Editing a minibinder against a Roadblock/LAMTOR2 domain protein

The target is a Roadblock/LAMTOR2 domain-containing protein from Betaproteobacteria.

Target sequence: MTASRIAHSLQEMLDSTPGVTGCALVDGSSGLVWHRCGQETDNGEPLWEAAVDYWRLHGRLQHHFSSLGDLGAAVMYHRDGILAILPCLREPDLLVVCRADHQAVDWRLWQRRIAALAQDVRSML

Starting binder: MSDDVTLIVFLSEEGGAALVAFSIDEDGVERFSFLPMSEEEANDLVNRPEDWEDDPRVQEALSQL

Predicted structure:
Amino acid sequence: MTASRIAHSLQEMLDSTPGVTGCALVDGSSGLVWHRCGQETDNGEPLWEAAVDYWRLHGRLQHHFSSLGDLGAAVMYHRDGILAILPCLREPDLLVVCRADHQAVDWRLWQRRIAALAQDVRSML
Amino acid sequence: MSDDVTLIVFLSEEGGAALVAFSIDEDGVERFSFLPMSEEEANDLVNRPEDWEDDPRVQEALSQL
């Protein structure tokens, strides 16, 4: 029941955010995909492996960010667009990973939608 | 070479940002450069995906690898 609610919320986020072509909720510690919507992978590259790799890089570089505070987003330029990784929850370590084509995305809107998703996910835990 | 380089913009929740260039060389050695920037600069870079290769901040990060 609650898993269906989170899947619906992800689809709503995707449908209401121009420029985002696919997204997933990913366990940051394991890479396990909890839910996914839209375009999942392009030519076989799995989103959860990419998210784990980039999140681990952030953790290894945390000492460079110590004066900047907590990481709010990682945005990567990839072959045909952008891969963006934002935290959903810190405990458990859950990430929202999305793909965006060559269009500008309103990333502040995306962050607000993730905050709303986090409330739904937190209520399920 | 360019296939082995990952470009990432990190944005802090508190308004700081950095551009990181990251690669793994032939021997498996990880190399990175870290270029701090303002939130405004980071947002400008993130919103210009088609021009990122020509951006002078990207070129600076790549040169420091």
């Amino acid at each position: 029941m609650t898993a269906s609610r989170i899947a619906h919320s992800l689809q709503e986020m995707l449908d209401s955010t121009p420029g985002v072509t696919g997204c997933a909720l990913v366990d940051g510690s394991s890479g396990l995909v909890w839910h996914r919507c839209g375009q999942e992978t392009d030519n076989g590259e799995p989103l959860w492996e990419a998210a784990v790799d980039y999140w681990r890089l952030h953790g290894r570089l945390q000492h460079h960010f110590s004066s900047l505070g907590d990481l709010g987003a990682a945005v990567m330029y990839h072959r045909d667009g952008i891969l963006a990784i934002l935290p959903c929850l810190r405990e458990p370590d859950l990430l929202v990973v999305c793909r965006a084509d060559h269009q500008a995305v309103d990333w502040r809107l995306w962050q607000r939608r993730i905050a709303a998703l986090a409330q739904d996910v937190r209520s399920m835990l | 070479m360019s296939d082995d380089v990952t470009l990432i913009v990190f944005l802090s929740e508190e308004g700081g940002a950095a551009l990181v260039a990251f690669s793994i060389d032939e021997d498996g050695v990880e190399r990175f450069s870290f270029l701090p920037m303002s939130e405004e600069e980071a947002n400008d870079l993130v919103n210009r995906p088609e021009d990122w290769e020509d951006d002078p901040r990207v070129q600076e990060a790549l040169s420091q690898l």

Every structure and binding outcome here comes from computation, with nothing measured.

The first trial, S2P+F10R, is predicted to destabilize the complex greatly. Binder S2 makes no lasting contact, while F10 nestles against target H58, F65, L71 and A74. The variant cannot be placed on the target with confidence, so neither edit can be singled out. The starting binder remains the current lead.

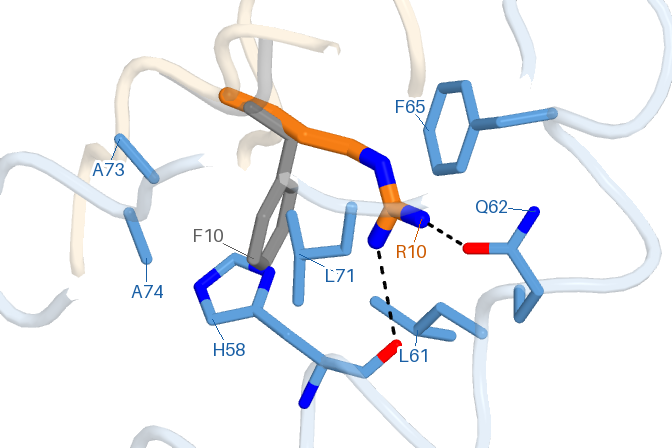
F10R near target H58, F65 and L71, with the old side chain gray, the new one orange and target residues blue. Here and below, any dashes link polar atoms that lie close in one sampled model; the text counts only contacts that most of the models share.

With L7F+L11F+N47G, computed binding holds steady. Binder positions 7 and 11 keep their backbone hydrogen bonds to the target's strands, bonds that need no particular side chain. F11 extends from target A73 to V75 and W107, and position 47 stays peripheral. The edits are set aside.

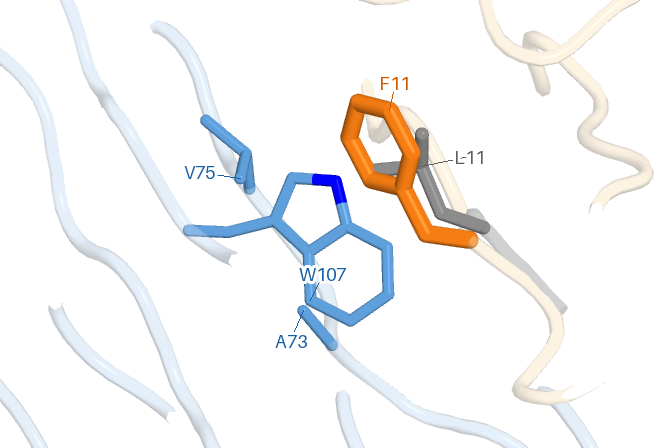
L11F with target A73, V75 and W107.

A18G+L45F+V46A sends computed binding down. Binder position 18 has no stable contact either way, but helix positions 45 and 46 lose their hydrogen bonds with target Y77. Binder L7 and W52 also lose hold of that tyrosine, so a disturbed fit around it is a plausible cause.

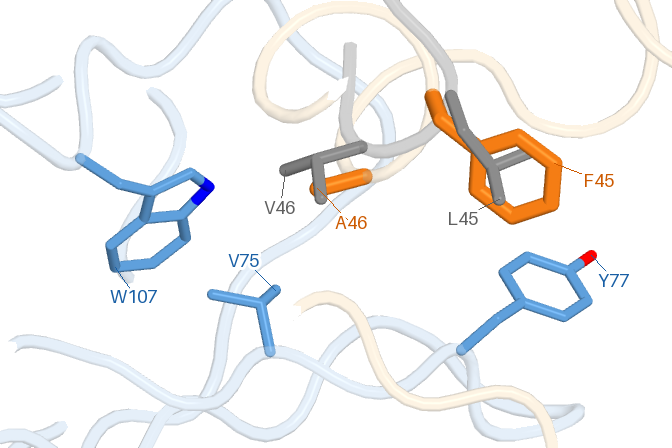
V46A and L45F near target V75, Y77 and W107.

L11F+A17V+L45Y is predicted to destabilize the complex. Binder F11 reaches target V75, and position 17 still only grazes target L68. Binder Y45 and W52 both lose contact with target Y77, suggesting that an aromatic ring at 45 fits poorly.

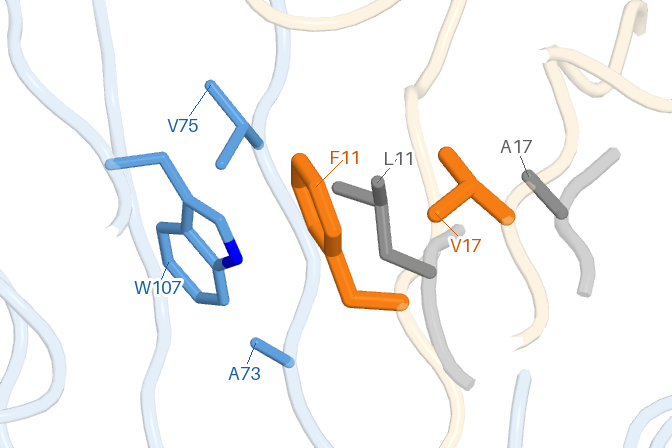
L11F and A17V, with target A73, V75 and W107.

Next comes F10R+S12Y+N43Q, and computed binding goes up sharply. Binder R10 still lies against target F65 and L71, as the phenylalanine did, and adds hydrogen bonds to H58 and Q62. Arginine suits such a mixed site, with a greasy stem and a polar tip. Where binder S12 reached only target L68, Y12 covers F65, L68 and L71, and its backbone bonds to R108. Binder position 43 stays out of contact.

F10R also appeared in the first trial, so its effect seems to depend on the edits that accompany it. All three edits carry forward as the current lead.

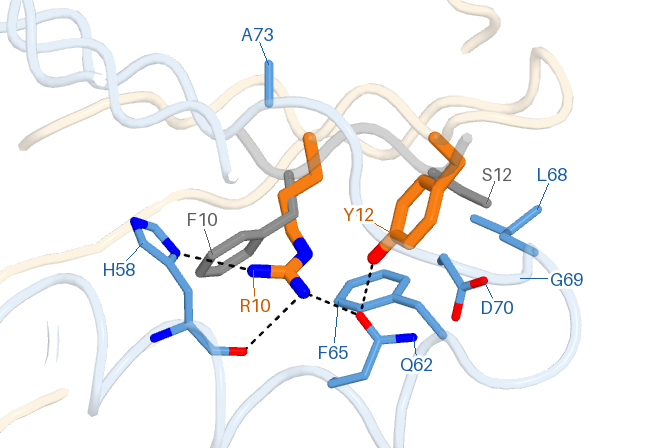
S12Y and F10R among target H58, Q62, F65 and L68.

F22Y+S23A leaves computed binding about where it was. Either ring at binder position 22 rests on target L57, and position 23 has no regular partner before or after. The current lead stays.

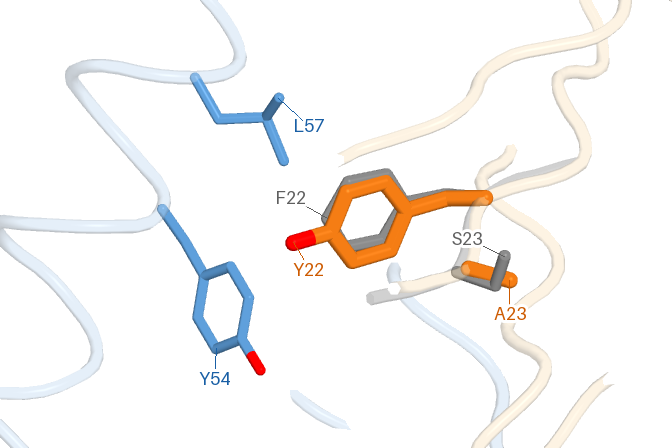
F22Y and S23A, with target Y54 and L57.

For V5L+T6Y+F34Y, predicted stability is essentially unchanged. Binder position 6 trades target M76 for Y54 and H78, and L5 now brushes H78. Binder Y34 meets target H64 and F65 just as F34 did, so its hydroxyl adds nothing evident. These edits are not kept.

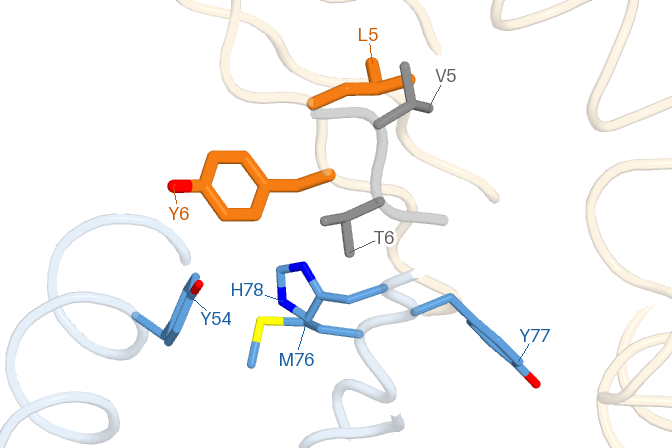
T6Y and V5L near target Y54, M76, Y77 and H78.

Computed binding under L11M+E30D+F32L goes down. Binder M11 keeps its backbone bonds, but its side chain leaves target A73 for W107. Binder D30 retains the salt bridge to target R60, and L32 still touches target L61. These shorter side chains may fit less snugly, or the flexible methionine may be responsible.

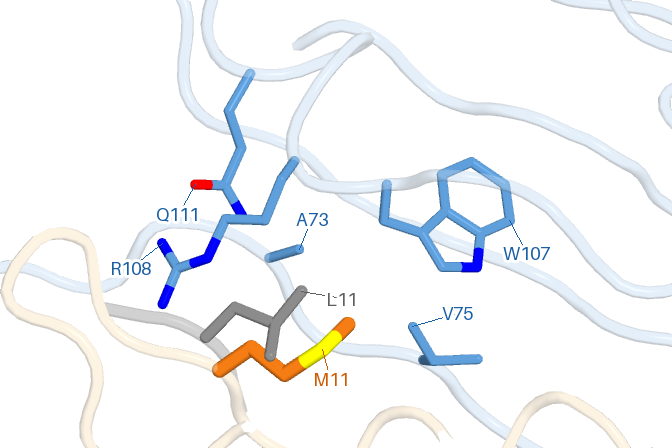
L11M with target A73, W107 and R108.

P36L+E41D is predicted to make the complex less stable. Binder L36 reaches target F65, which the proline did not, and position 41 stays off the interface. Elsewhere, binder W52 loses target Y77, and P49 shifts from target Q103 to Y77. The contacts offer no clear cause.

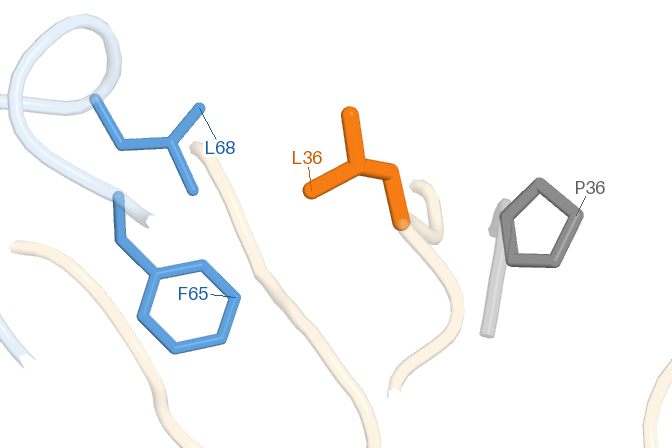
P36L near target F65 and L68, with the old binder overlaid on the new pose.

With E14I+A18K, computed binding falls steeply, and no reliable pose emerges. In the current lead, binder E14 has no lasting contact, while A18 sits against target F65. A long, charged lysine may be hard to accommodate beside that ring, though the loop edit could also matter.

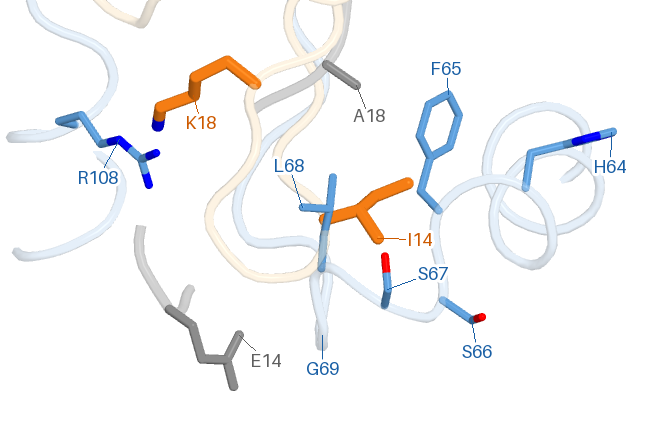
E14I and A18K near target F65, L68 and R108, with the variant overlaid on the earlier design's pose.

V5R+L11F+F34L lowers computed binding. Binder R5 finds no partner, F11 adds target V75, and position 34 keeps target F65 while swapping H64 for L68. Binder Y12 slips off target F65 and L71, and L7 loses its backbone bond to target Y77. These losses along the binder's first strand may outweigh the new contacts.

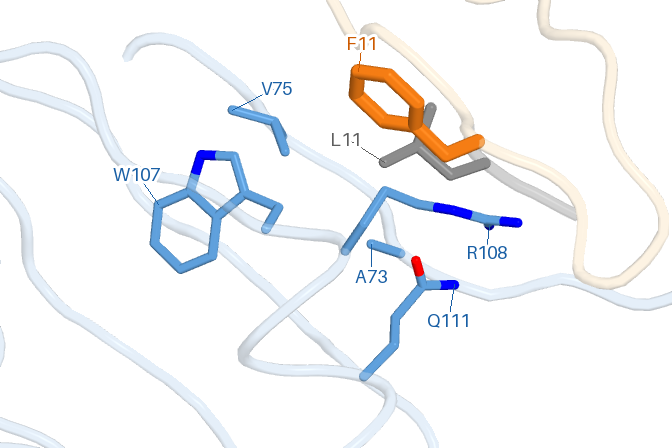
L11F beside target A73, V75 and W107.

The pair I8F+L11M is predicted to destabilize the complex severely. Binder I8 fits against target H58, A74 and M76, whereas F8 gives up A74 and reaches helix residues L57 and L61. Binder M11 again leaves target A73 for W107. The ring touches more but may crowd the space between strand and helix, although its effect is not isolated.

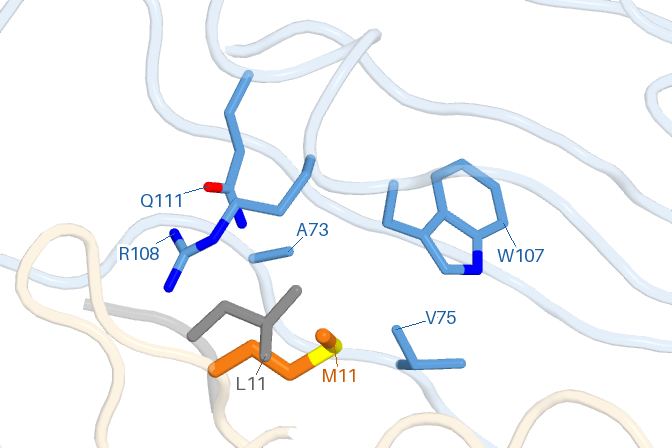
L11M near target A73, V75 and W107.

V5Y+P36L takes computed binding up. Binder V5 had no lasting contact, and Y5 only skims target R79, while L36 again lies on target F65. Binder W52 and E53 now settle against R79, and W52 hydrogen-bonds to target H102. Since P36L fared worse alongside E41D, the gain may depend on Y5 helping to seat that loop. Both edits join the current lead.

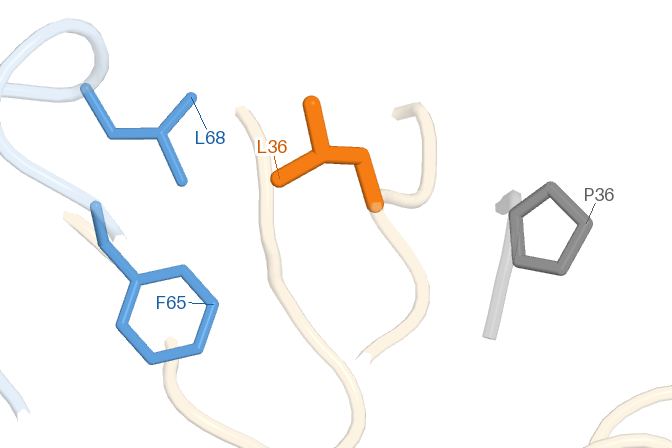
P36L beside target F65 and L68, with the old binder superimposed on the new pose.

After L11F+Y12S+E50A, computed binding is far lower. Binder Y12 had spread over target F65, L68, G69, D70 and L71, and the small serine holds only L68. The backbone bond to target R108 disappears, as does binder R10's bond to target H58. Binder F11 adds target V75, and A50 drops a faint touch on target H102. Losing the tyrosine seems the likeliest cause.

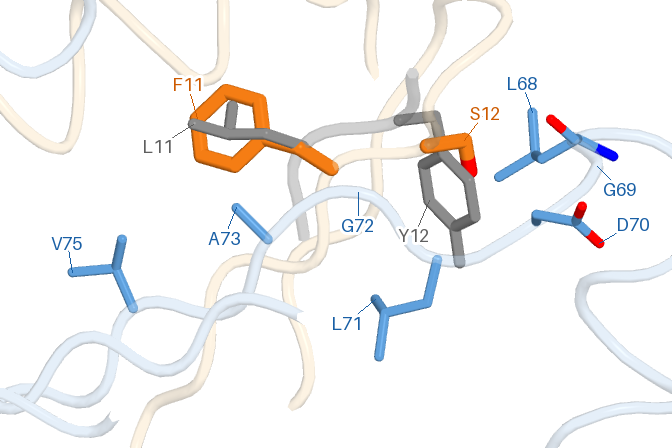
Y12S and L11F, with target L68, D70, L71 and V75.

E13G+P49A is predicted to destabilize the complex markedly. Binder E13 had leaned on target D70 and bonded to its backbone. Glycine removes their like-charge pairing but loses those contacts too. Binder P49 had rested on target H102, Q103 and A104, a loop that alanine scarcely reaches. Both edits also add flexibility, which may loosen the interface.

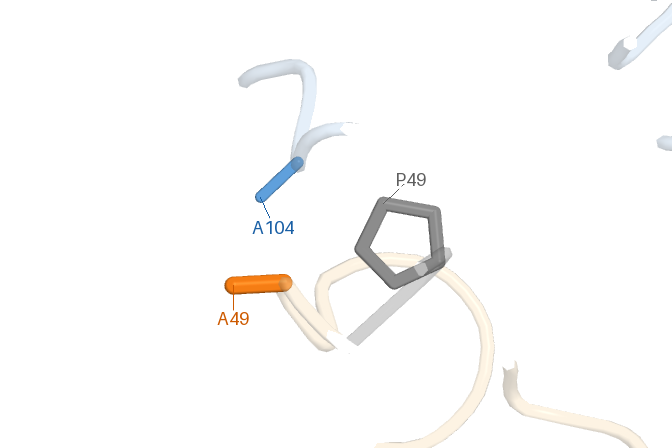
P49A beside target A104, with the old binder overlaid on the new pose.

With Y5F+L7Y, computed binding declines. Binder position 5, now without its hydroxyl, grazes target H78 instead of R79, and Y7 keeps the backbone bond to target Y77. Binder P49 loses target H102 and Q103, and T6 loses target Y54, so the effect may be indirect.

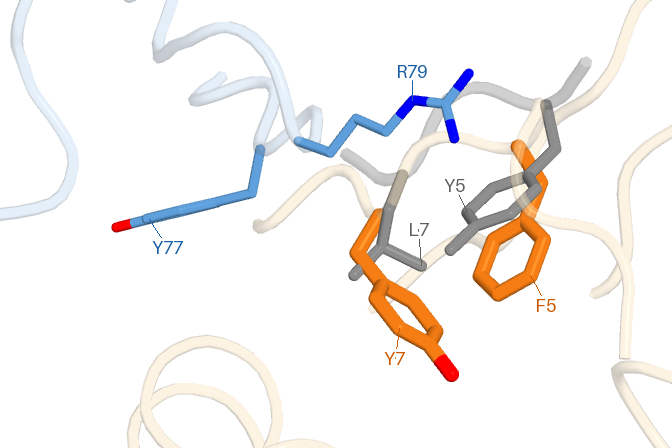
L7Y and Y5F, with target Y77 and R79.

D3I+F34L+E50R makes no real difference to predicted stability. Binder position 3 loses a light touch on target R79, and L34 keeps target F65 but lets go of L61 and H64. Binder R50 turns a glancing contact with target H102 into a hydrogen bond to its backbone. Gains and losses may cancel, and the current lead stays.

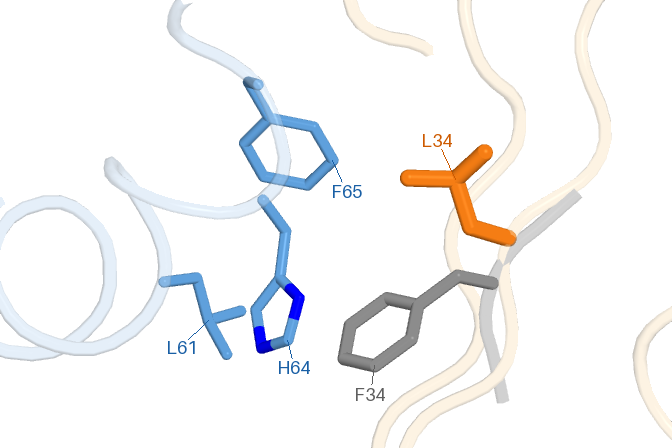
F34L with target L61, H64 and F65.

The best design overall carries V5Y+F10R+S12Y+P36L+N43Q. Its modelled interface is confident, and its computed binding is far above that of the starting binder.

Final binder: MSDDYTLIVRLYEEGGAALVAFSIDEDGVERFSFLLMSEEEAQDLVNRPEDWEDDPRVQEALSQL

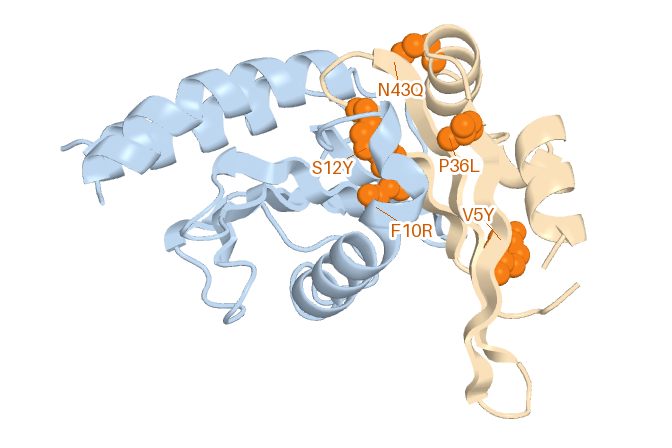
The final complex, with the target pale blue, the binder pale orange and side chains that differ from the start as orange spheres.

The predictions favor a binder whose first strand pairs with the target's backbone, using positions 7, 9, 11 and 13 along target D70 to Y77. On that strand they favor isoleucine at 8 against target A74 and M76, and leucine at 11 against A73. Arginine at 10, reaching target H58 and Q62, does well together with tyrosine at 12, which covers the patch around target F65, L68 and L71.

Target L57, L61 and F65 suit a nonpolar face, supplied by binder A18, V20, F22, F32, F34 and L36, with some latitude at 22 and 34. Around it, acidic binder residues 30, 39 and 53 pair with target R60, R108 and R79, respectively. Binder P49 and W52 hold the region around target Y77 and H102, perhaps aided by Y5.

The predictions disfavor designs with a ring at binder position 8 or 45, methionine at 11, lysine at 18, or small replacements at 12, 13 and 49. Phenylalanine at 11 adds contact but never appears in an improved design. Because every edit was tried in combination, these preferences remain inferences.